The target is a prophage protein from Eubacteriales.

Target sequence: MLKLNKNITLNGVVEIDGVQAAYIGATINTDGINNTSVTKTITNQELYARNKAQVRADVAAFEAELYKTEDEVLISKTESPEGEN

Starting nanobody, numbered sequentially along its chain: EVQLVESGGGLVQPGRSLTLSCAASGFISDDSLMGWYRQAPGKQRELVALILDDYLRYADSVKGRFTISRDNAKNSIYLQMNSLRPEDTALYYCAKEKDPDSFFSDGYLWYWGQGTQVTVSS

All structures and effects on binding described here are computed, and none has been checked by experiment.

What happens with lysine in place of the binder's Arg57 and isoleucine in place of its Phe104? Arg57, in the CDR2 loop, forms a salt bridge with target Asp58, while Phe104, in CDR3, rests against target Lys40, Thr41 and Ile42.

Prediction: The pair is predicted to be neutral, so the starting nanobody remains the baseline, the design on which new substitutions are made. Both new side chains only graze the target, but hydrogen bonds gained elsewhere, to target Lys40 and Tyr48, may compensate.

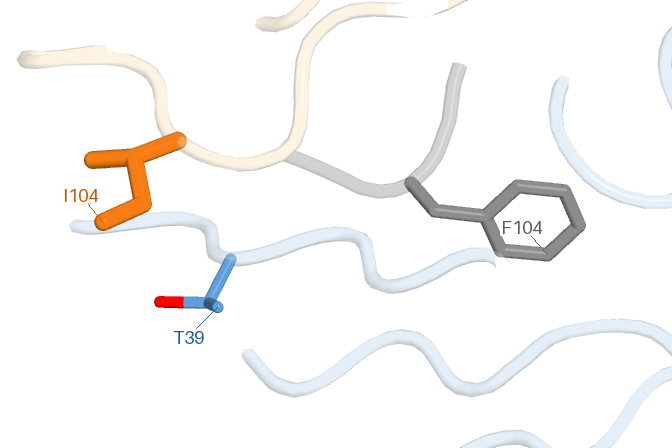
Isoleucine (orange) in place of Phe104 (gray, overlaid on the new pose), near target Thr39 (blue). Each close-up shows one of several predicted models, with close polar atoms joined by dashes; the description keeps to bonds found in a majority of the models.

What about valine in place of Leu33 in CDR1 and glycine in place of Phe103 in CDR3? The original residues touch target Arg56 and Val59, respectively.

Prediction: A neutral effect is expected, and the baseline stays. Val33 reaches target Arg56 and Ala60, while Gly103 makes no lasting contact, suggesting that the ring is dispensable here.

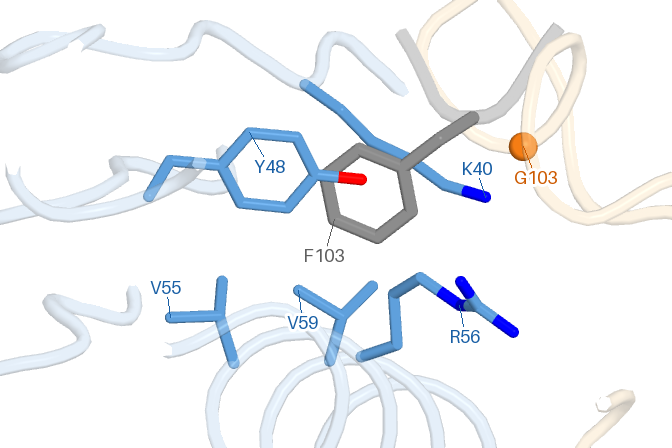
Glycine in place of Phe103, with target Lys40, Tyr48, Arg56 and Val59.

Does aspartate in place of Ser105, a CDR3 residue without a stable target contact, matter?

Prediction: It is predicted to be neutral and is not kept. Asp105 only brushes target Lys40, apparently too little for their opposite charges to help.

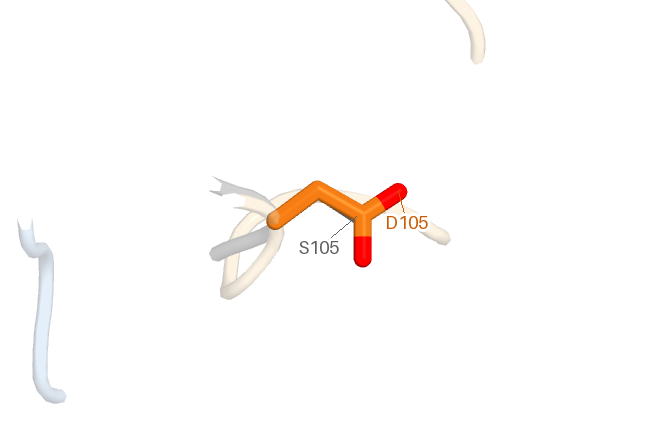
Aspartate in place of binder Ser105.

How does CDR3 respond to tyrosine in place of Phe104 and serine in place of Asp106? Phe104 lies against target Lys40, Thr41 and Ile42, and Asp106 skims that lysine.

Prediction: This design is predicted to be beneficial and becomes the baseline. Tyr104 touches target Thr41 and hydrogen-bonds to Gln45, while Ser106 pairs backbone to backbone with target Val38. These gains may outweigh binder Tyr108 losing its contacts with the target helix, though neither substitution can be credited alone.

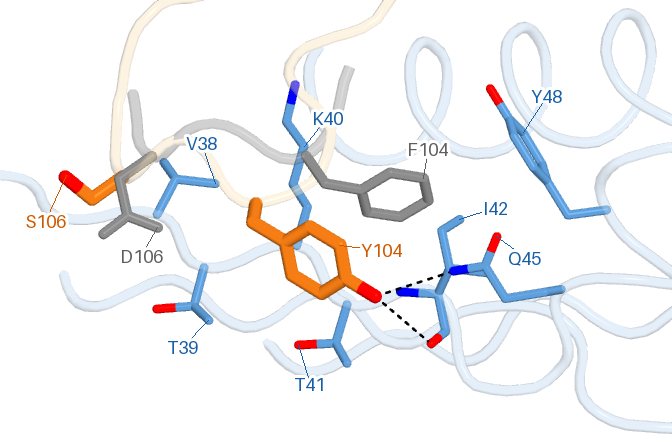
Tyrosine in place of Phe104 and serine in place of Asp106, with target Val38, Lys40, Thr41 and Gln45.

What follows from threonine in place of Leu33 and proline in place of Leu52 in CDR2? Both leucines contact target Arg56, and Leu52 also meets target Ala53.

Prediction: The combination is predicted to be strongly deleterious and is dropped. No reliable binding arrangement emerges. Threonine may weaken the nonpolar packing, or proline may distort CDR2.

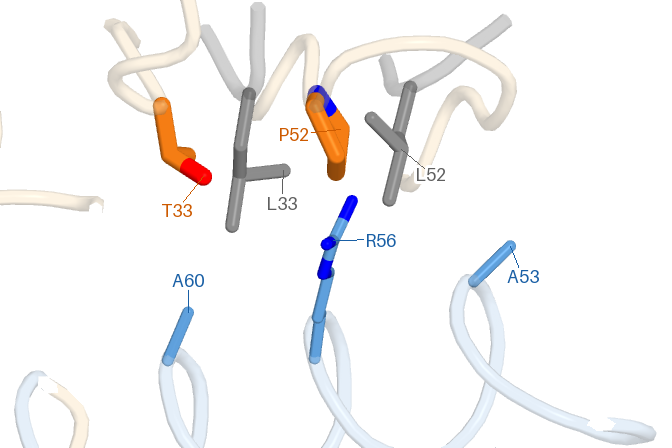
Proline in place of Leu52 and threonine in place of Leu33, with target Ala53, Arg56 and Ala60.

What does arginine in place of Lys98 do at a CDR3 position with no persistent target contact?

Prediction: The substitution is predicted to be beneficial and joins the baseline. Arg98 makes no steady contact either, but binder Pro100 gains contact with target Arg56, Phe103 trades target Val59 for Thr39, and Ser106 moves its backbone pairing from target Val38 to Thr36. The effect is probably indirect, through loop shape.

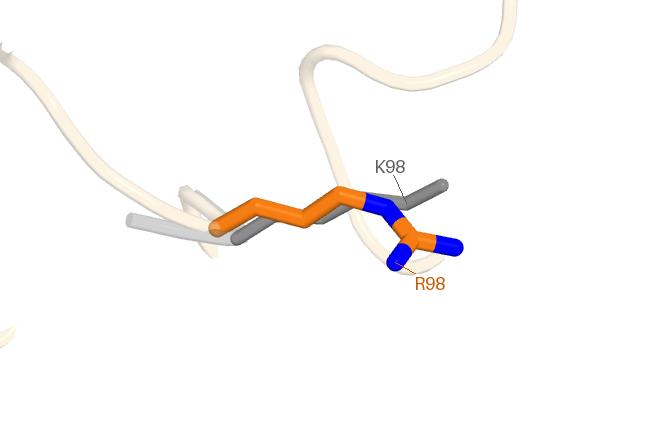
Arginine in place of binder Lys98.

How does CDR2 fare with glutamate in place of Leu52 and tyrosine in place of Arg57? Leu52 covers target Ala53 and Arg56, while Arg57 bonds to the backbone of target Ala57 and pairs with Asp58.

Prediction: A strongly deleterious effect is predicted, and the baseline stands. The binder cannot be placed with confidence. Charge on a nonpolar patch and the removal of a salt bridge are both plausible causes.

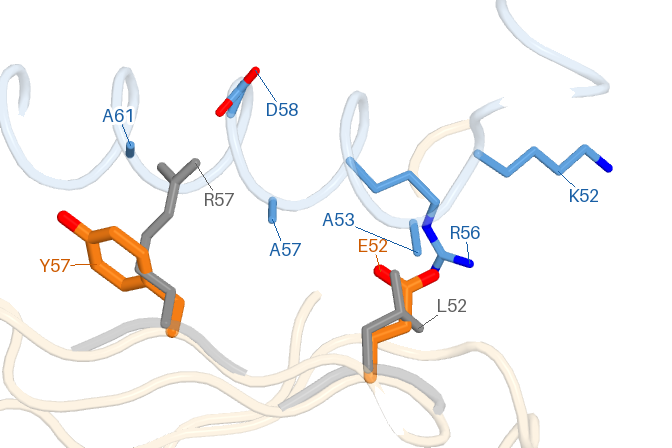
Glutamate in place of Leu52 and tyrosine in place of Arg57, overlaid on the earlier pose beside target Ala53, Arg56, Ala57 and Asp58.

What about isoleucine in place of Leu33 and aspartate in place of Ser106? Leu33 touches target Arg56. Ser106 pairs with the backbone of target Thr36 and hydrogen-bonds to target Tyr67 and Glu70.

Prediction: This design is predicted to be strongly deleterious and is set aside. Ile33 still meets target Arg56, but Asp106 loses the hydrogen bonds and scarcely reaches Thr36. Repulsion from target Glu70 may contribute.

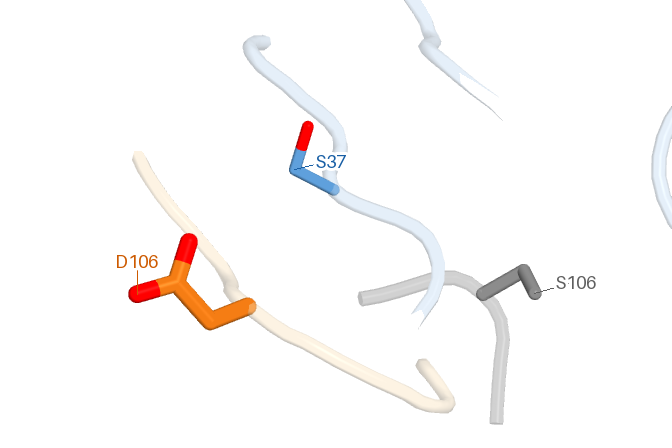
Aspartate in place of Ser106 near target Ser37, with the old binder overlaid on the new pose.

What comes of glycine in place of Leu52 and glutamine in place of Trp110? Leu52 sits on target Ala53 and Arg56, while Trp110, in CDR3, contacts target Ala60 and Tyr67 and hydrogen-bonds to Glu63.

Prediction: Predicted to be strongly deleterious, the pair is discarded. The model finds no dependable pose, perhaps because both substitutions remove nonpolar surface.

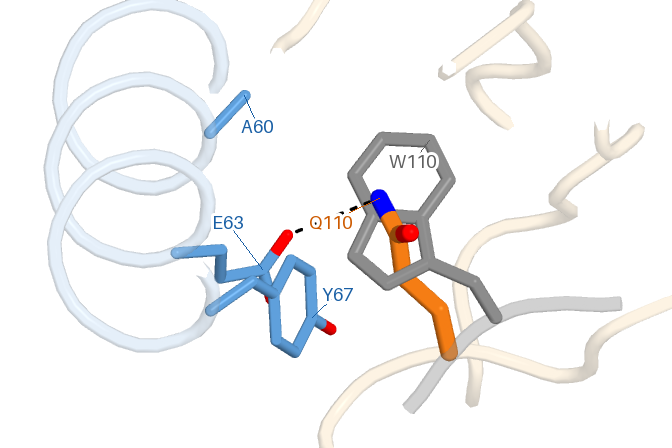
Glutamine in place of Trp110, with target Ala60, Glu63 and Tyr67.

How do tyrosine in place of Asp31 and isoleucine in place of Ser106 perform? Asp31, in CDR1, holds target Arg56 by a salt bridge and a backbone hydrogen bond. Ser106 links target Thr36, Tyr67 and Glu70.

Prediction: They are predicted to be deleterious and are not retained. Tyr31 keeps only the backbone bond, and Ile106 disengages, suggesting that a bulky nonpolar residue fits poorly there.

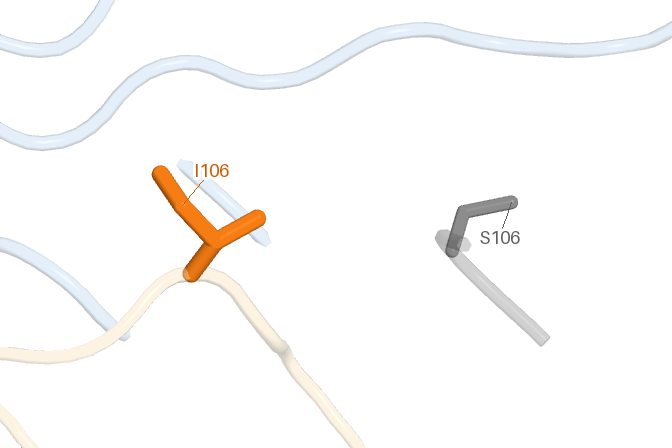
Isoleucine in place of Ser106, with the old binder overlaid on the new pose.

What happens with tyrosine in place of Leu50 in CDR2 and aspartate in place of Glu97 in CDR3? Leu50 touches target Ala60. Glu97 forms a salt bridge with target Arg56 but lies near the like-charged Glu63.

Prediction: The computed effect is strongly deleterious, leaving the baseline unchanged. Without a trustworthy pose the cause is uncertain: tyrosine may crowd the helix, or the shorter aspartate may reach target Arg56 poorly.

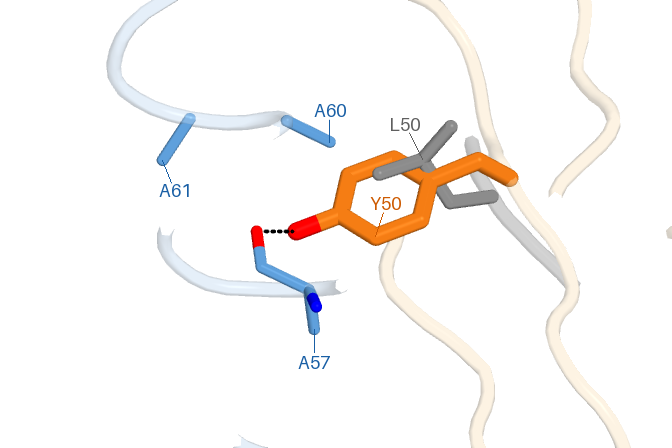
Tyrosine in place of Leu50, with target Ala57, Ala60 and Ala61.

What is the effect of glutamate in place of Asp31, which engages target Arg56 through both backbone and charge?

Prediction: It is predicted to be neutral and is not adopted. Glu31 keeps the backbone bond without the salt bridge, so that bridge seems to contribute little.

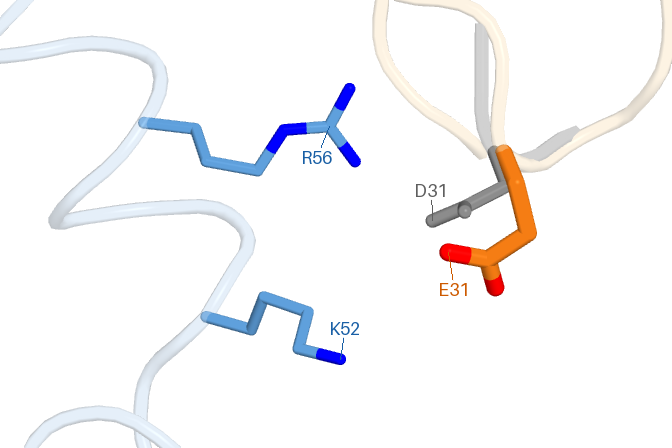
Glutamate in place of Asp31, with target Lys52 and Arg56.

How does CDR2 take phenylalanine in place of Leu50 and tyrosine in place of Arg57? The leucine meets target Ala60, and the arginine holds target Ala57 and Asp58.

Prediction: The design is predicted to be deleterious and goes no further. Phe50 touches target Ala57 and Ala60, but Tyr57 finds no steady partner. The extra packing apparently fails to replace arginine's polar interactions.

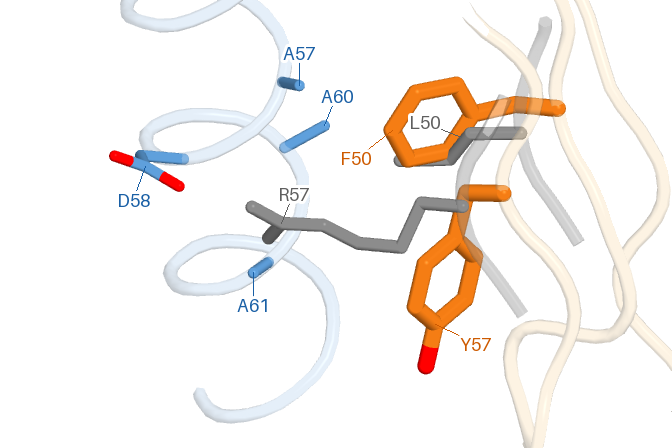
Phenylalanine in place of Leu50 and tyrosine in place of Arg57, with target Ala57, Asp58 and Ala60.

What about lysine in place of Arg57 and phenylalanine in place of Tyr104? Arg57 engages target Ala57 and Asp58, while Tyr104 now only grazes target Thr36 and Val38.

Prediction: A deleterious effect is expected, so the baseline holds. Lys57 loses contact, Phe104 skims target Ser37 and Val38, the pose shifts, and binder Ser106 loses its bond to target Tyr67. Lysine appears earlier in a neutral pair, so any cost it carries may depend on context.

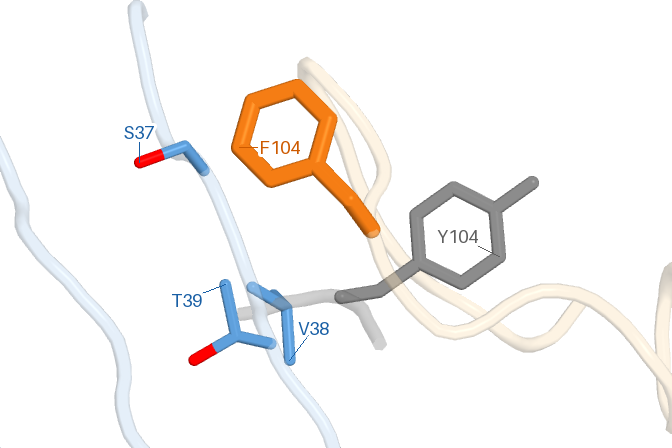
Phenylalanine in place of Tyr104 near target Ser37, Val38 and Thr39, with the old binder overlaid on the new pose.

What do glutamine in place of Asp101 and histidine in place of Trp110 do to CDR3? Asp101 lightly touches target Tyr48, and Trp110 engages target Ala60, Glu63 and Tyr67.

Prediction: Together they are predicted to be beneficial, and both enter the baseline. Gln101 rests on target Ile42 and bonds to its backbone. His110 touches target Glu63 and Tyr67, hydrogen-bonding to the latter. Target Lys40 gains a salt bridge with binder Glu97 and hydrogen bonds with the backbones of binder Asp99 and Ser102. A closer fit along the target strand may explain the gain, despite lost contacts at binder Phe103 and Ser106.

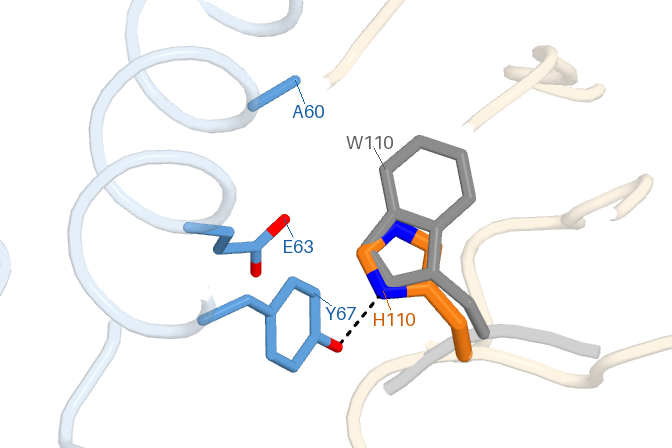
Histidine in place of Trp110, with target Ala60, Glu63 and Tyr67.

How does tyrosine in place of Leu109 fare? This CDR3 leucine lies between the target's strand (Val38, Lys40) and helix (Glu63, Tyr67).

Prediction: The substitution is predicted to be strongly deleterious and is rejected. Tyr109 contacts only target Tyr67, and binder Ser106 loses its packing against target Thr36 and its bond to Glu70. The ring is probably too large for this space.

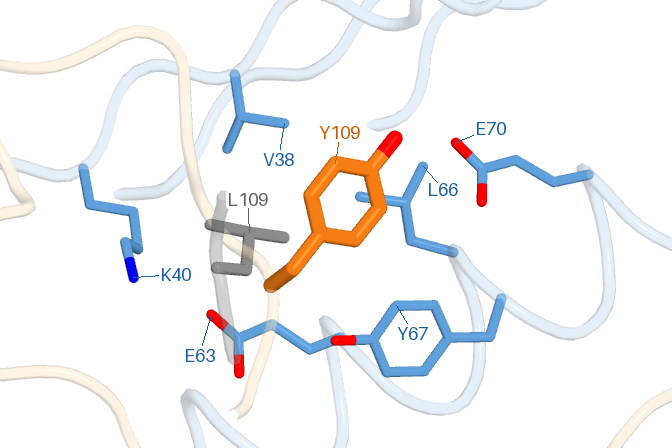
Tyrosine in place of Leu109, with target Val38, Lys40, Glu63 and Tyr67.

What results from aspartate in place of Leu50, which now leans on target Ala57?

Prediction: A strongly deleterious effect is predicted, and leucine stays. No convincing pose forms, plausibly because the alanine-rich surface offers a buried charge no partner.

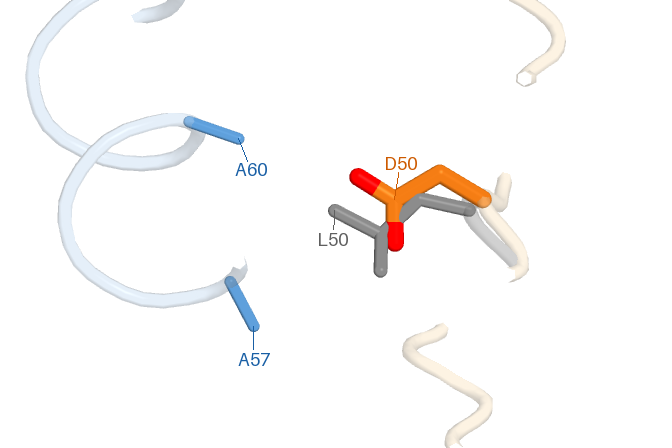
Aspartate in place of Leu50, overlaid on the earlier pose beside target Ala57 and Ala60.

The best design carries Arg98, Gln101, Tyr104, Ser106 and His110. Together these substitutions are predicted to be strongly beneficial relative to the start, with moderate confidence in the modeled interface.

Final sequence: EVQLVESGGGLVQPGRSLTLSCAASGFISDDSLMGWYRQAPGKQRELVALILDDYLRYADSVKGRFTISRDNAKNSIYLQMNSLRPEDTALYYCAKERDPQSFYSSGYLHYWGQGTQVTVSS

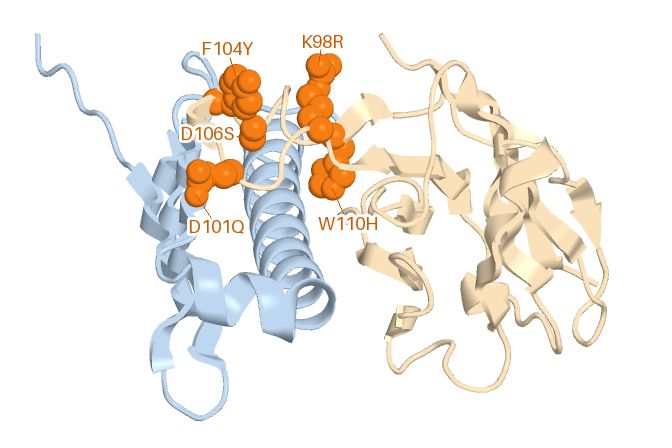
The final complex, with the target pale blue, the binder pale orange and the substituted side chains as orange spheres.

The predictions favor a binder that covers the target's helical face and runs CDR3 along the neighboring strand. On the helix, they favor medium-sized nonpolar side chains at binder positions 33, 50 and 52, with Arg57 facing target Asp58. Framework residues Tyr37, Gln39, Gln44, Arg45, Leu47 and Trp112 contact the stretch from target Ala64 to Glu72, although no substitution tests them.

In CDR3, the predictions favor leucine at 109, a small polar serine at 106, and Glu97 between target Lys40 and Arg56. Arg98 appears to help indirectly, while Tyr104 with Ser106 and Gln101 with His110 are supported as pairs. The clearest things to avoid are a negative charge at binder position 50 and a large ring at 109. Paired substitutions also argue, less directly, against aromatics at 50 or 57, proline, glycine or glutamate at 52, and aspartate or isoleucine at 106.